The target was an XdhC Rossmann domain-containing protein from Streptomyces.

Target sequence: MDTRTAVCVLTHDAKSDIPLLSRALGLPLAYVGAMGSRRTHDQRLERLREVGVTEAQLARLHSPIGLDLGARTPEGTAVSITSEIIAHTNHGTGLPLTHISGPIHRTAPVLSLARS

Starting binder: MSEEEKLRFVDYPGLAPNIRVLVRGKGIPVALVIDLSKPPSAKEIRDYIKQRTIIKKRLEELQ

The two are predicted to dock like this:
Amino acid sequence: MDTRTAVCVLTHDAKSDIPLLSRALGLPLAYVGAMGSRRTHDQRLERLREVGVTEAQLARLHSPIGLDLGARTPEGTAVSITSEIIAHTNHGTGLPLTHISGPIHRTAPVLSLARS
Amino acid sequence: MSEEEKLRFVDYPGLAPNIRVLVRGKGIPVALVIDLSKPPSAKEIRDYIKQRTIIKKRLEELQ
């Protein structure tokens, strides 16, 4: 696994995902995400801190995984997750294009156009 | 960590070649691992979400 690897932890068992997430957050991966409710996310953060994951490492965790599309189906959830990975790896905002300005197909982002 | 949790990659028919599934023990799929040298498509992630029970069953059949 390397800087071009995405790891998506898609189990509903927050207790069993801690060793995998701790290991993944210690590696130079392109993307680390984990499925779960906001309650599962809060429990996950607490336990990751307990096993020594640093705040810098935790900042790399996309949890709950995915963009907020209001998805309630496997299809919508998959689009939500896929879109977040693409936006993150391409340095996109993940925002509706109507809410940003500038070229739609950027070669290399110099700055976030919607950051302020 | 390796002592408490046995993780291995398992390939399935129909997965894109840049995508692998991590399983714990003999049947519990826990993660999707994607080589981003090619962009992921929603199809494989959707199939994983819908098919976790089927993937677990196929792993048991490989026993």

Every structure and binding outcome here came from prediction, and nothing was measured.

The first variant changed the binder's leucine 22 to phenylalanine and valine 30 to leucine, and was predicted to bind more weakly. Both strand residues gained packing, Phe22 against target Met1 and Leu20, and Leu30 against target Thr11, Ser16 and Leu20. These contacts did not explain the decline.

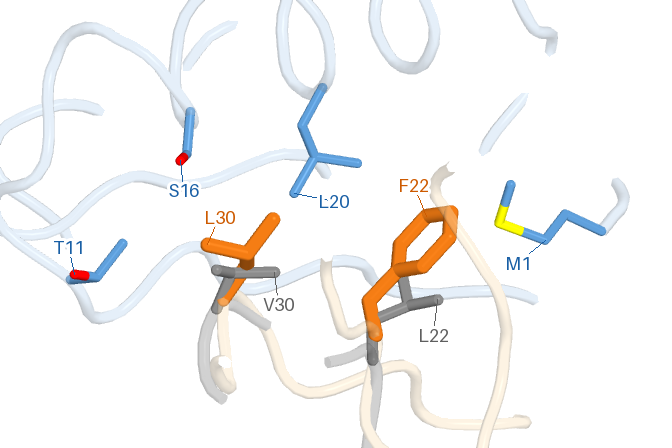
Leucine 22 to phenylalanine and valine 30 to leucine near target Met1, Thr11, Ser16 and Leu20, with old side chains gray, new ones orange and target residues blue. Throughout, dashed lines are the polar contacts of just the one model drawn; the text counts only contacts that most of the models share.

Methionine 1 to valine, leucine 36 to glutamine, isoleucine 45 to serine and arginine 52 to methionine together were expected to reduce affinity greatly. Gln36 traded packing on target Arg4, Ala6 and Ile85 for a hydrogen bond to Thr89. Ser45, small and polar, lost the target helix at Ala78, Ile81 and Thr82. The binder shifted, and Met52 reached target Ala78 and Ile81, apparently without compensating.

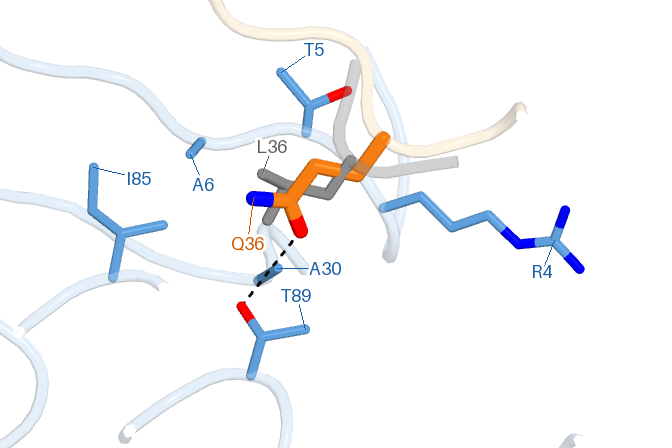
Leucine 36 to glutamine near target Arg4, Ala6, Ile85 and Thr89.

Combining valine 30 to asparagine, leucine 36 to methionine and lysine 50 to valine was predicted to be harmful. Met36 preserved leucine's contacts. Val50 lost the salt bridge to target Glu75, though binder Arg46 formed one instead, and binder Arg24 lost its hydrogen bond to target Ser16.

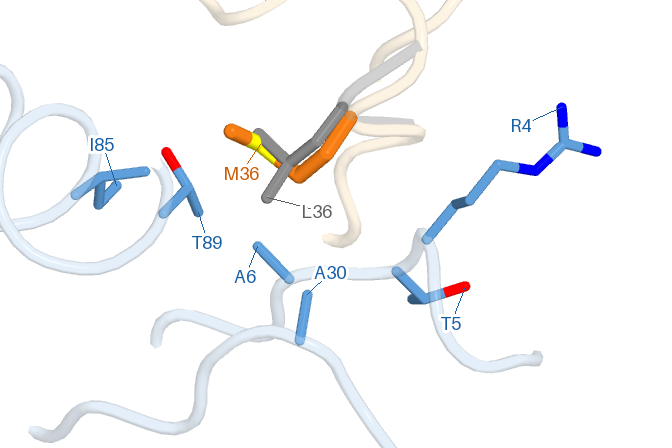
Leucine 36 to methionine near target Arg4, Ala6 and Ile85.

With methionine 1 to tyrosine, leucine 32 to glutamine, aspartate 35 to lysine and isoleucine 49 to glutamate, predicted binding was far weaker. No reliable complex emerged. Binder Ile49 had rested on target Met35, Pro74, Thr77 and Ala78, a largely nonpolar patch probably unsuited to a charge.

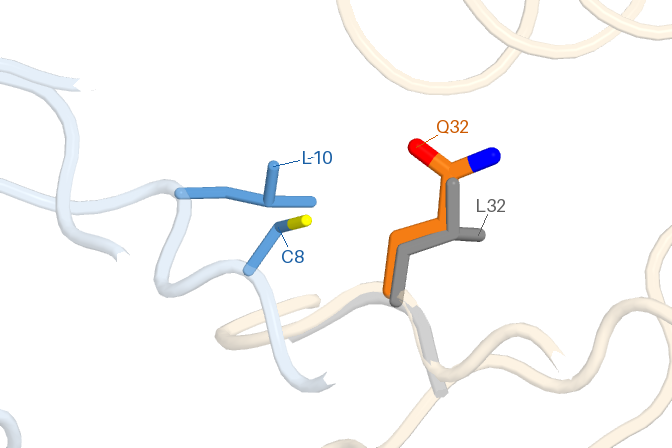
Leucine 32 to glutamine near target Cys8 and Leu10.

Methionine 1 to glutamine with leucine 32 to tyrosine was expected to reduce affinity. Binder position 1 stayed clear of the target, while Tyr32 kept the backbone hydrogen bond to target Cys8 and added packing on Leu10. No lost contact accounted for the result.

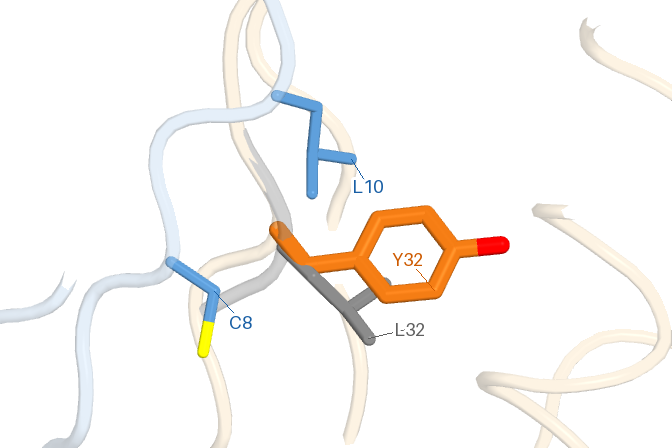
Leucine 32 to tyrosine near target Cys8 and Leu10.

Pairing valine 30 to leucine with leucine 32 to lysine was predicted to be very harmful. The binder could not be placed with confidence. Leu30 had previously allowed strand pairing, so suspicion fell on the charge at binder position 32.

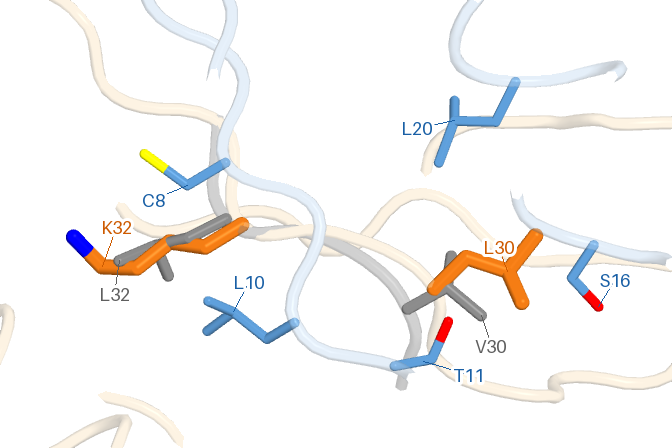
Valine 30 to leucine and leucine 32 to lysine near target Cys8, Leu10 and Thr11.

A variant with leucine 36 to aspartate, arginine 52 to leucine, threonine 53 to valine and lysine 56 to glutamine was predicted to bind far more tightly. The binder shifted. Leu52 replaced arginine's hydrogen bond to the target Leu10 backbone with packing on Leu10, Ala78 and Ile81. Previously unengaged positions joined in: Val53 met target Pro74 and Glu75, and Gln56 lay against target Met35, Pro74 and Thr77, hydrogen bonding to the Pro74 backbone. Better burial along the helix plausibly outweighed the packing that Asp36 lost. This became the parent sequence.

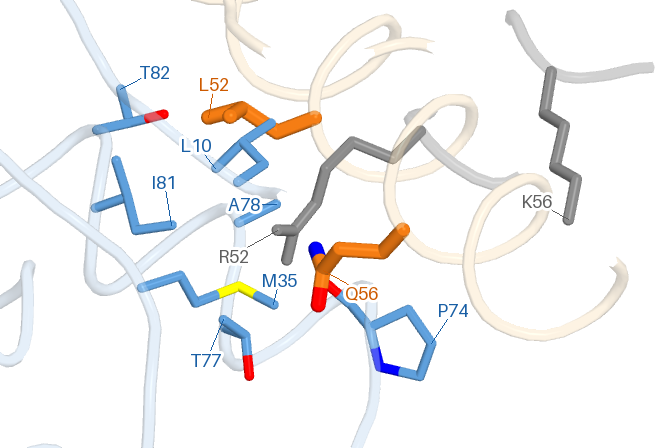
Arginine 52 to leucine and lysine 56 to glutamine near target Leu10, Pro74, Ala78 and Ile81, with the old binder overlaid on the new pose.

Valine 10 to alanine, aspartate 36 to leucine and tyrosine 48 to isoleucine were together expected to enhance affinity. The restored Leu36 covered target Ala6, Ile85 and Thr89, a surface probably better suited to a nonpolar side chain. Ile48 touched target Thr82 as tyrosine had, and Ala10 made no lasting contact. All three edits were carried forward.

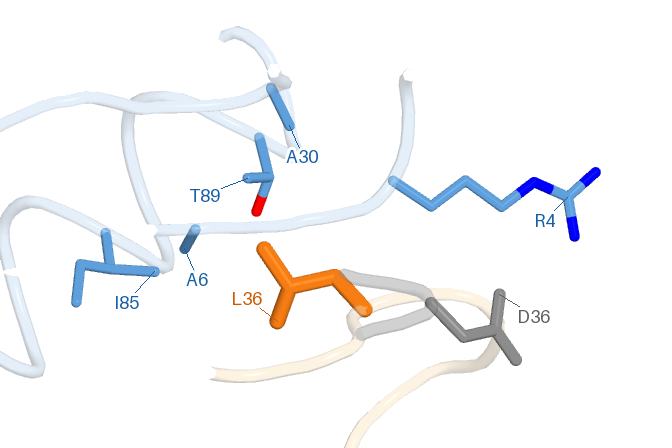
Aspartate 36 to leucine near target Ala6, Ile85 and Thr89.

Isoleucine 19 to glutamine with proline 40 to methionine was predicted to be helpful. Binder position 19 remained outside the interface, but Met40 reached target Ile85 and Ile86, which proline had not. This nonpolar packing was the likelier cause, despite some contacts lost elsewhere. Both edits entered the parent sequence.

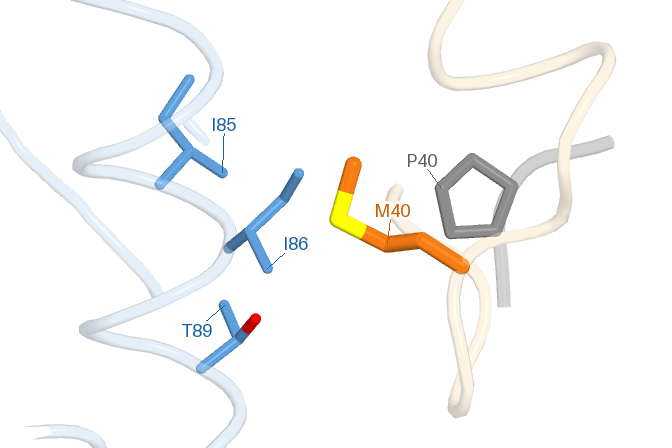
Proline 40 to methionine near target Ile85 and Ile86.

Proline 29 to tyrosine, isoleucine 45 to serine, isoleucine 49 to arginine and valine 53 to leucine gave much weaker predicted binding. There was no dependable pose. Binder Ile45 and Ile49 had covered target Ile86 and Thr82, so polar replacements may have disrupted the helix's nonpolar face.

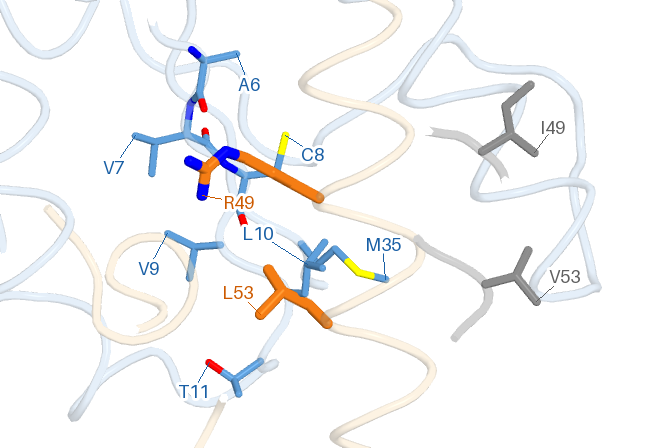
Isoleucine 49 to arginine and valine 53 to leucine, overlaid on the parent pose, with target Ala6 through Thr11 and Met35.

Valine 30 to tryptophan, isoleucine 34 to asparagine and leucine 36 to tryptophan were expected to reduce affinity sharply. Their backbone hydrogen bonds survived, and Trp30 reached target Asp13 and Ser16, but Trp36 lost target Ala6. Bulky rings may have fitted poorly, and asparagine generally favors strands less than isoleucine.

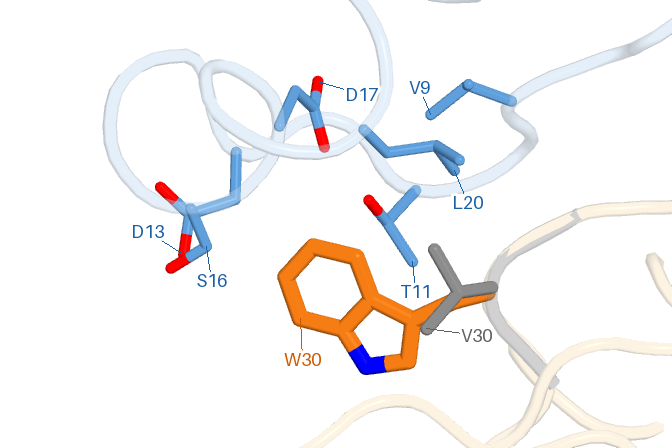
Valine 30 to tryptophan near target Thr11, Asp13 and Ser16.

The variant carrying alanine 31 to serine, aspartate 35 to phenylalanine, isoleucine 45 to leucine and glutamate 60 to proline was predicted to bind far more weakly. Ser31 put a hydroxyl against nonpolar target Val9, Phe35 replaced a hydrogen bond to target Thr5 with packing, and Leu45 only grazed target Ile86. Pro60 may also have disturbed the binder's helix.

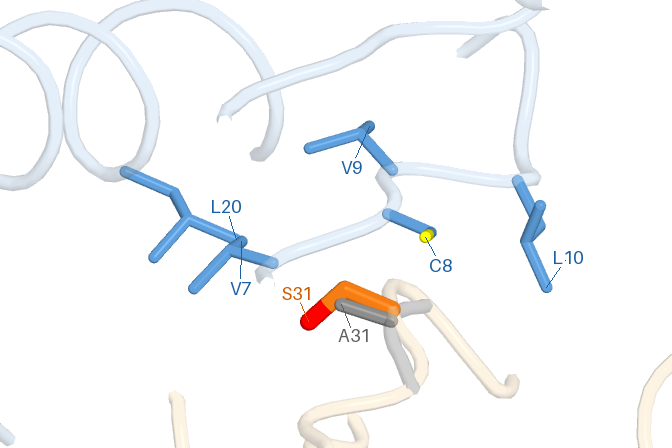
Alanine 31 to serine near target Val7, Val9 and Leu20.

Lysine 6 to glutamate, valine 53 to threonine, glutamine 56 to leucine and lysine 57 to arginine were predicted to be harmless, with no clear gain. Thr53 kept valine's contacts, and Arg57 kept the salt bridge to target Glu75. Leu56 exchanged the hydrogen bond to target Pro74 for packing on Leu10 and Met35, perhaps an even trade. The parent sequence stayed.

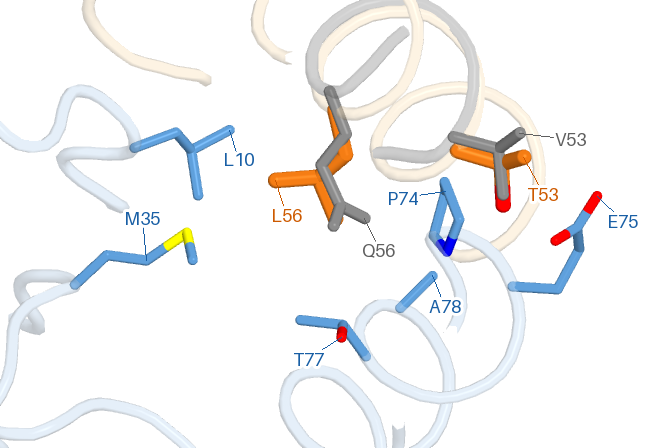
Valine 53 to threonine and glutamine 56 to leucine near target Leu10, Met35, Pro74 and Glu75.

Valine 30 to isoleucine with leucine 59 to asparagine was expected to reduce affinity greatly. Ile30 gained target Ser16 and Leu20, but Asn59 gave up leucine's close packing on target Leu10 and Thr11, probably leaving Leu10 less covered. Binder Met40 also lost target Ile86.

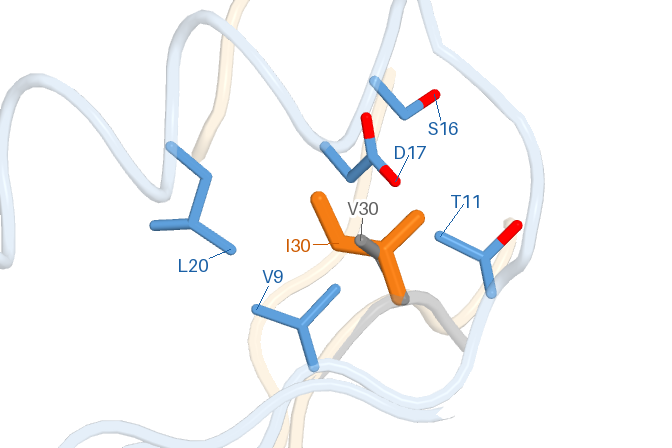
Valine 30 to isoleucine near target Thr11, Ser16 and Leu20.

Changing aspartate 35 to leucine and leucine 52 to glutamine was predicted to be very harmful. Leu35 swapped the hydrogen bond to target Thr5 for packing on Arg4. Gln52 retained target Leu10 but lost Ala78 and Ile81, suggesting that an amide suited this nonpolar site poorly. Binder Gln56 also lost its bond to target Pro74.

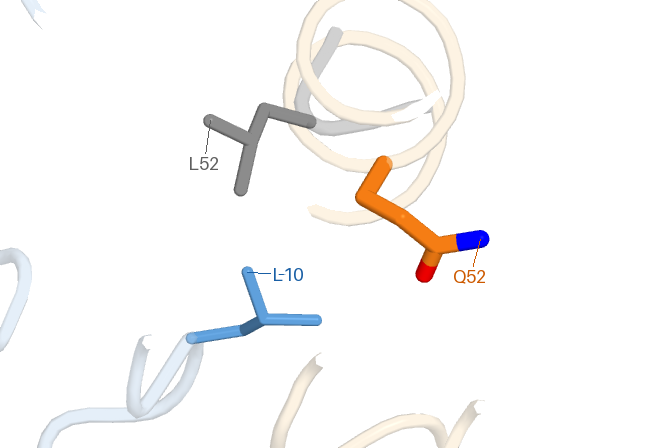
Leucine 52 to glutamine beside target Leu10, with the old binder overlaid on the new pose.

Isoleucine 34 to valine, aspartate 35 to tyrosine and glutamate 60 to valine left predicted affinity about the same. Val34 maintained pairing with target Ala6. Tyr35 packed on target Asp2 and Arg4, removing both a likely repulsion from Asp2 and the hydrogen bond to Thr5, which thus seemed dispensable. These edits were not retained.

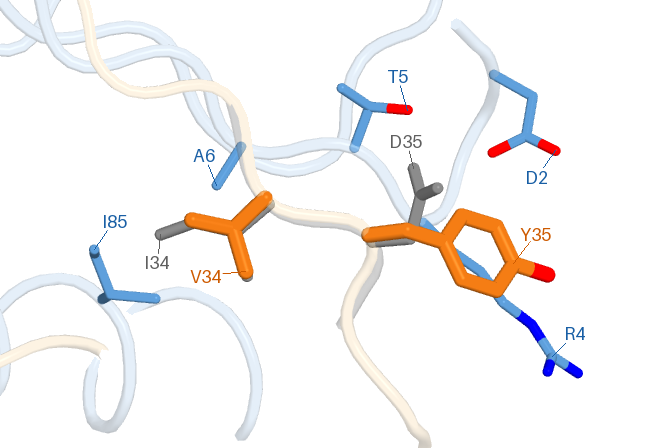
Isoleucine 34 to valine and aspartate 35 to tyrosine near target Asp2, Arg4, Thr5 and Ala6.

Leucine 15 to glutamate, arginine 24 to aspartate, valine 33 to isoleucine and isoleucine 48 to alanine were expected to reduce affinity. Ile33 still touched target Met1 and Val7. The shorter Asp24 lost the hydrogen bond to target Ser16 and Ala48 scarcely reached target Thr82, either of which could have contributed.

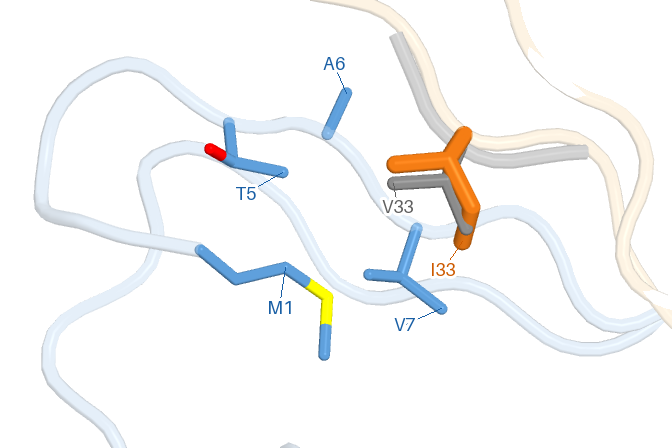
Valine 33 to isoleucine near target Met1 and Val7.

The best design was the one formed by adding isoleucine 19 to glutamine and proline 40 to methionine. It also carried Ala10, Ile48, Leu52, Val53 and Gln56, had a confidently modelled interface, and was predicted to bind far more tightly than the starting binder.

Final binder: MSEEEKLRFADYPGLAPNQRVLVRGKGIPVALVIDLSKPMSAKEIRDIIKQLVIIQKRLEELQ

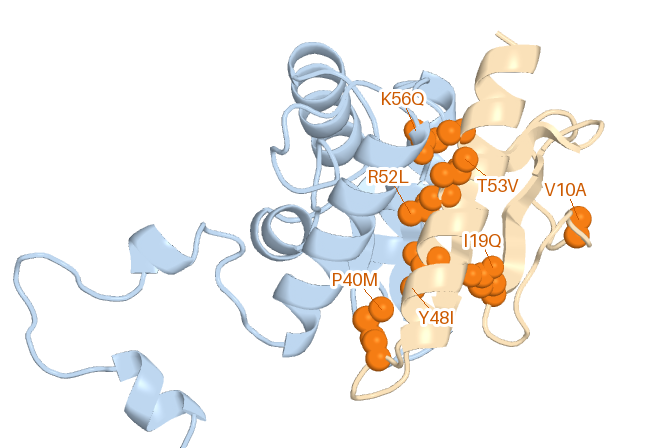
The final complex, with the target pale blue, the binder pale orange and side chains differing from the start as orange spheres.

Overall, the predictions favored a binder strand pairing with the target backbone at Arg4, Ala6, Cys8 and Leu10, through binder Leu36, Ile34, Leu32 and Val30. Beside it, they favored nonpolar side chains: Leu52, Ile55 and Leu59 around target Leu10, with Leu52 also reaching Ala78 and Ile81; Ile48 and Ile49 on target Thr82; and Leu36, Met40 and Ile45 over target Ile85 and Ile86. Polar support came from binder Arg24 at target Ser16 and a positive charge at position 57 facing target Glu75. Binder positions 35, 53 and 56 accepted both polar and nonpolar residues.

Because edits always came in groups, individual effects remained inferences. The predictions disfavored variants that replaced binder Val30 or Leu32, even when packing increased, and those that put polar or charged residues at binder positions 45, 49, 52 or 59.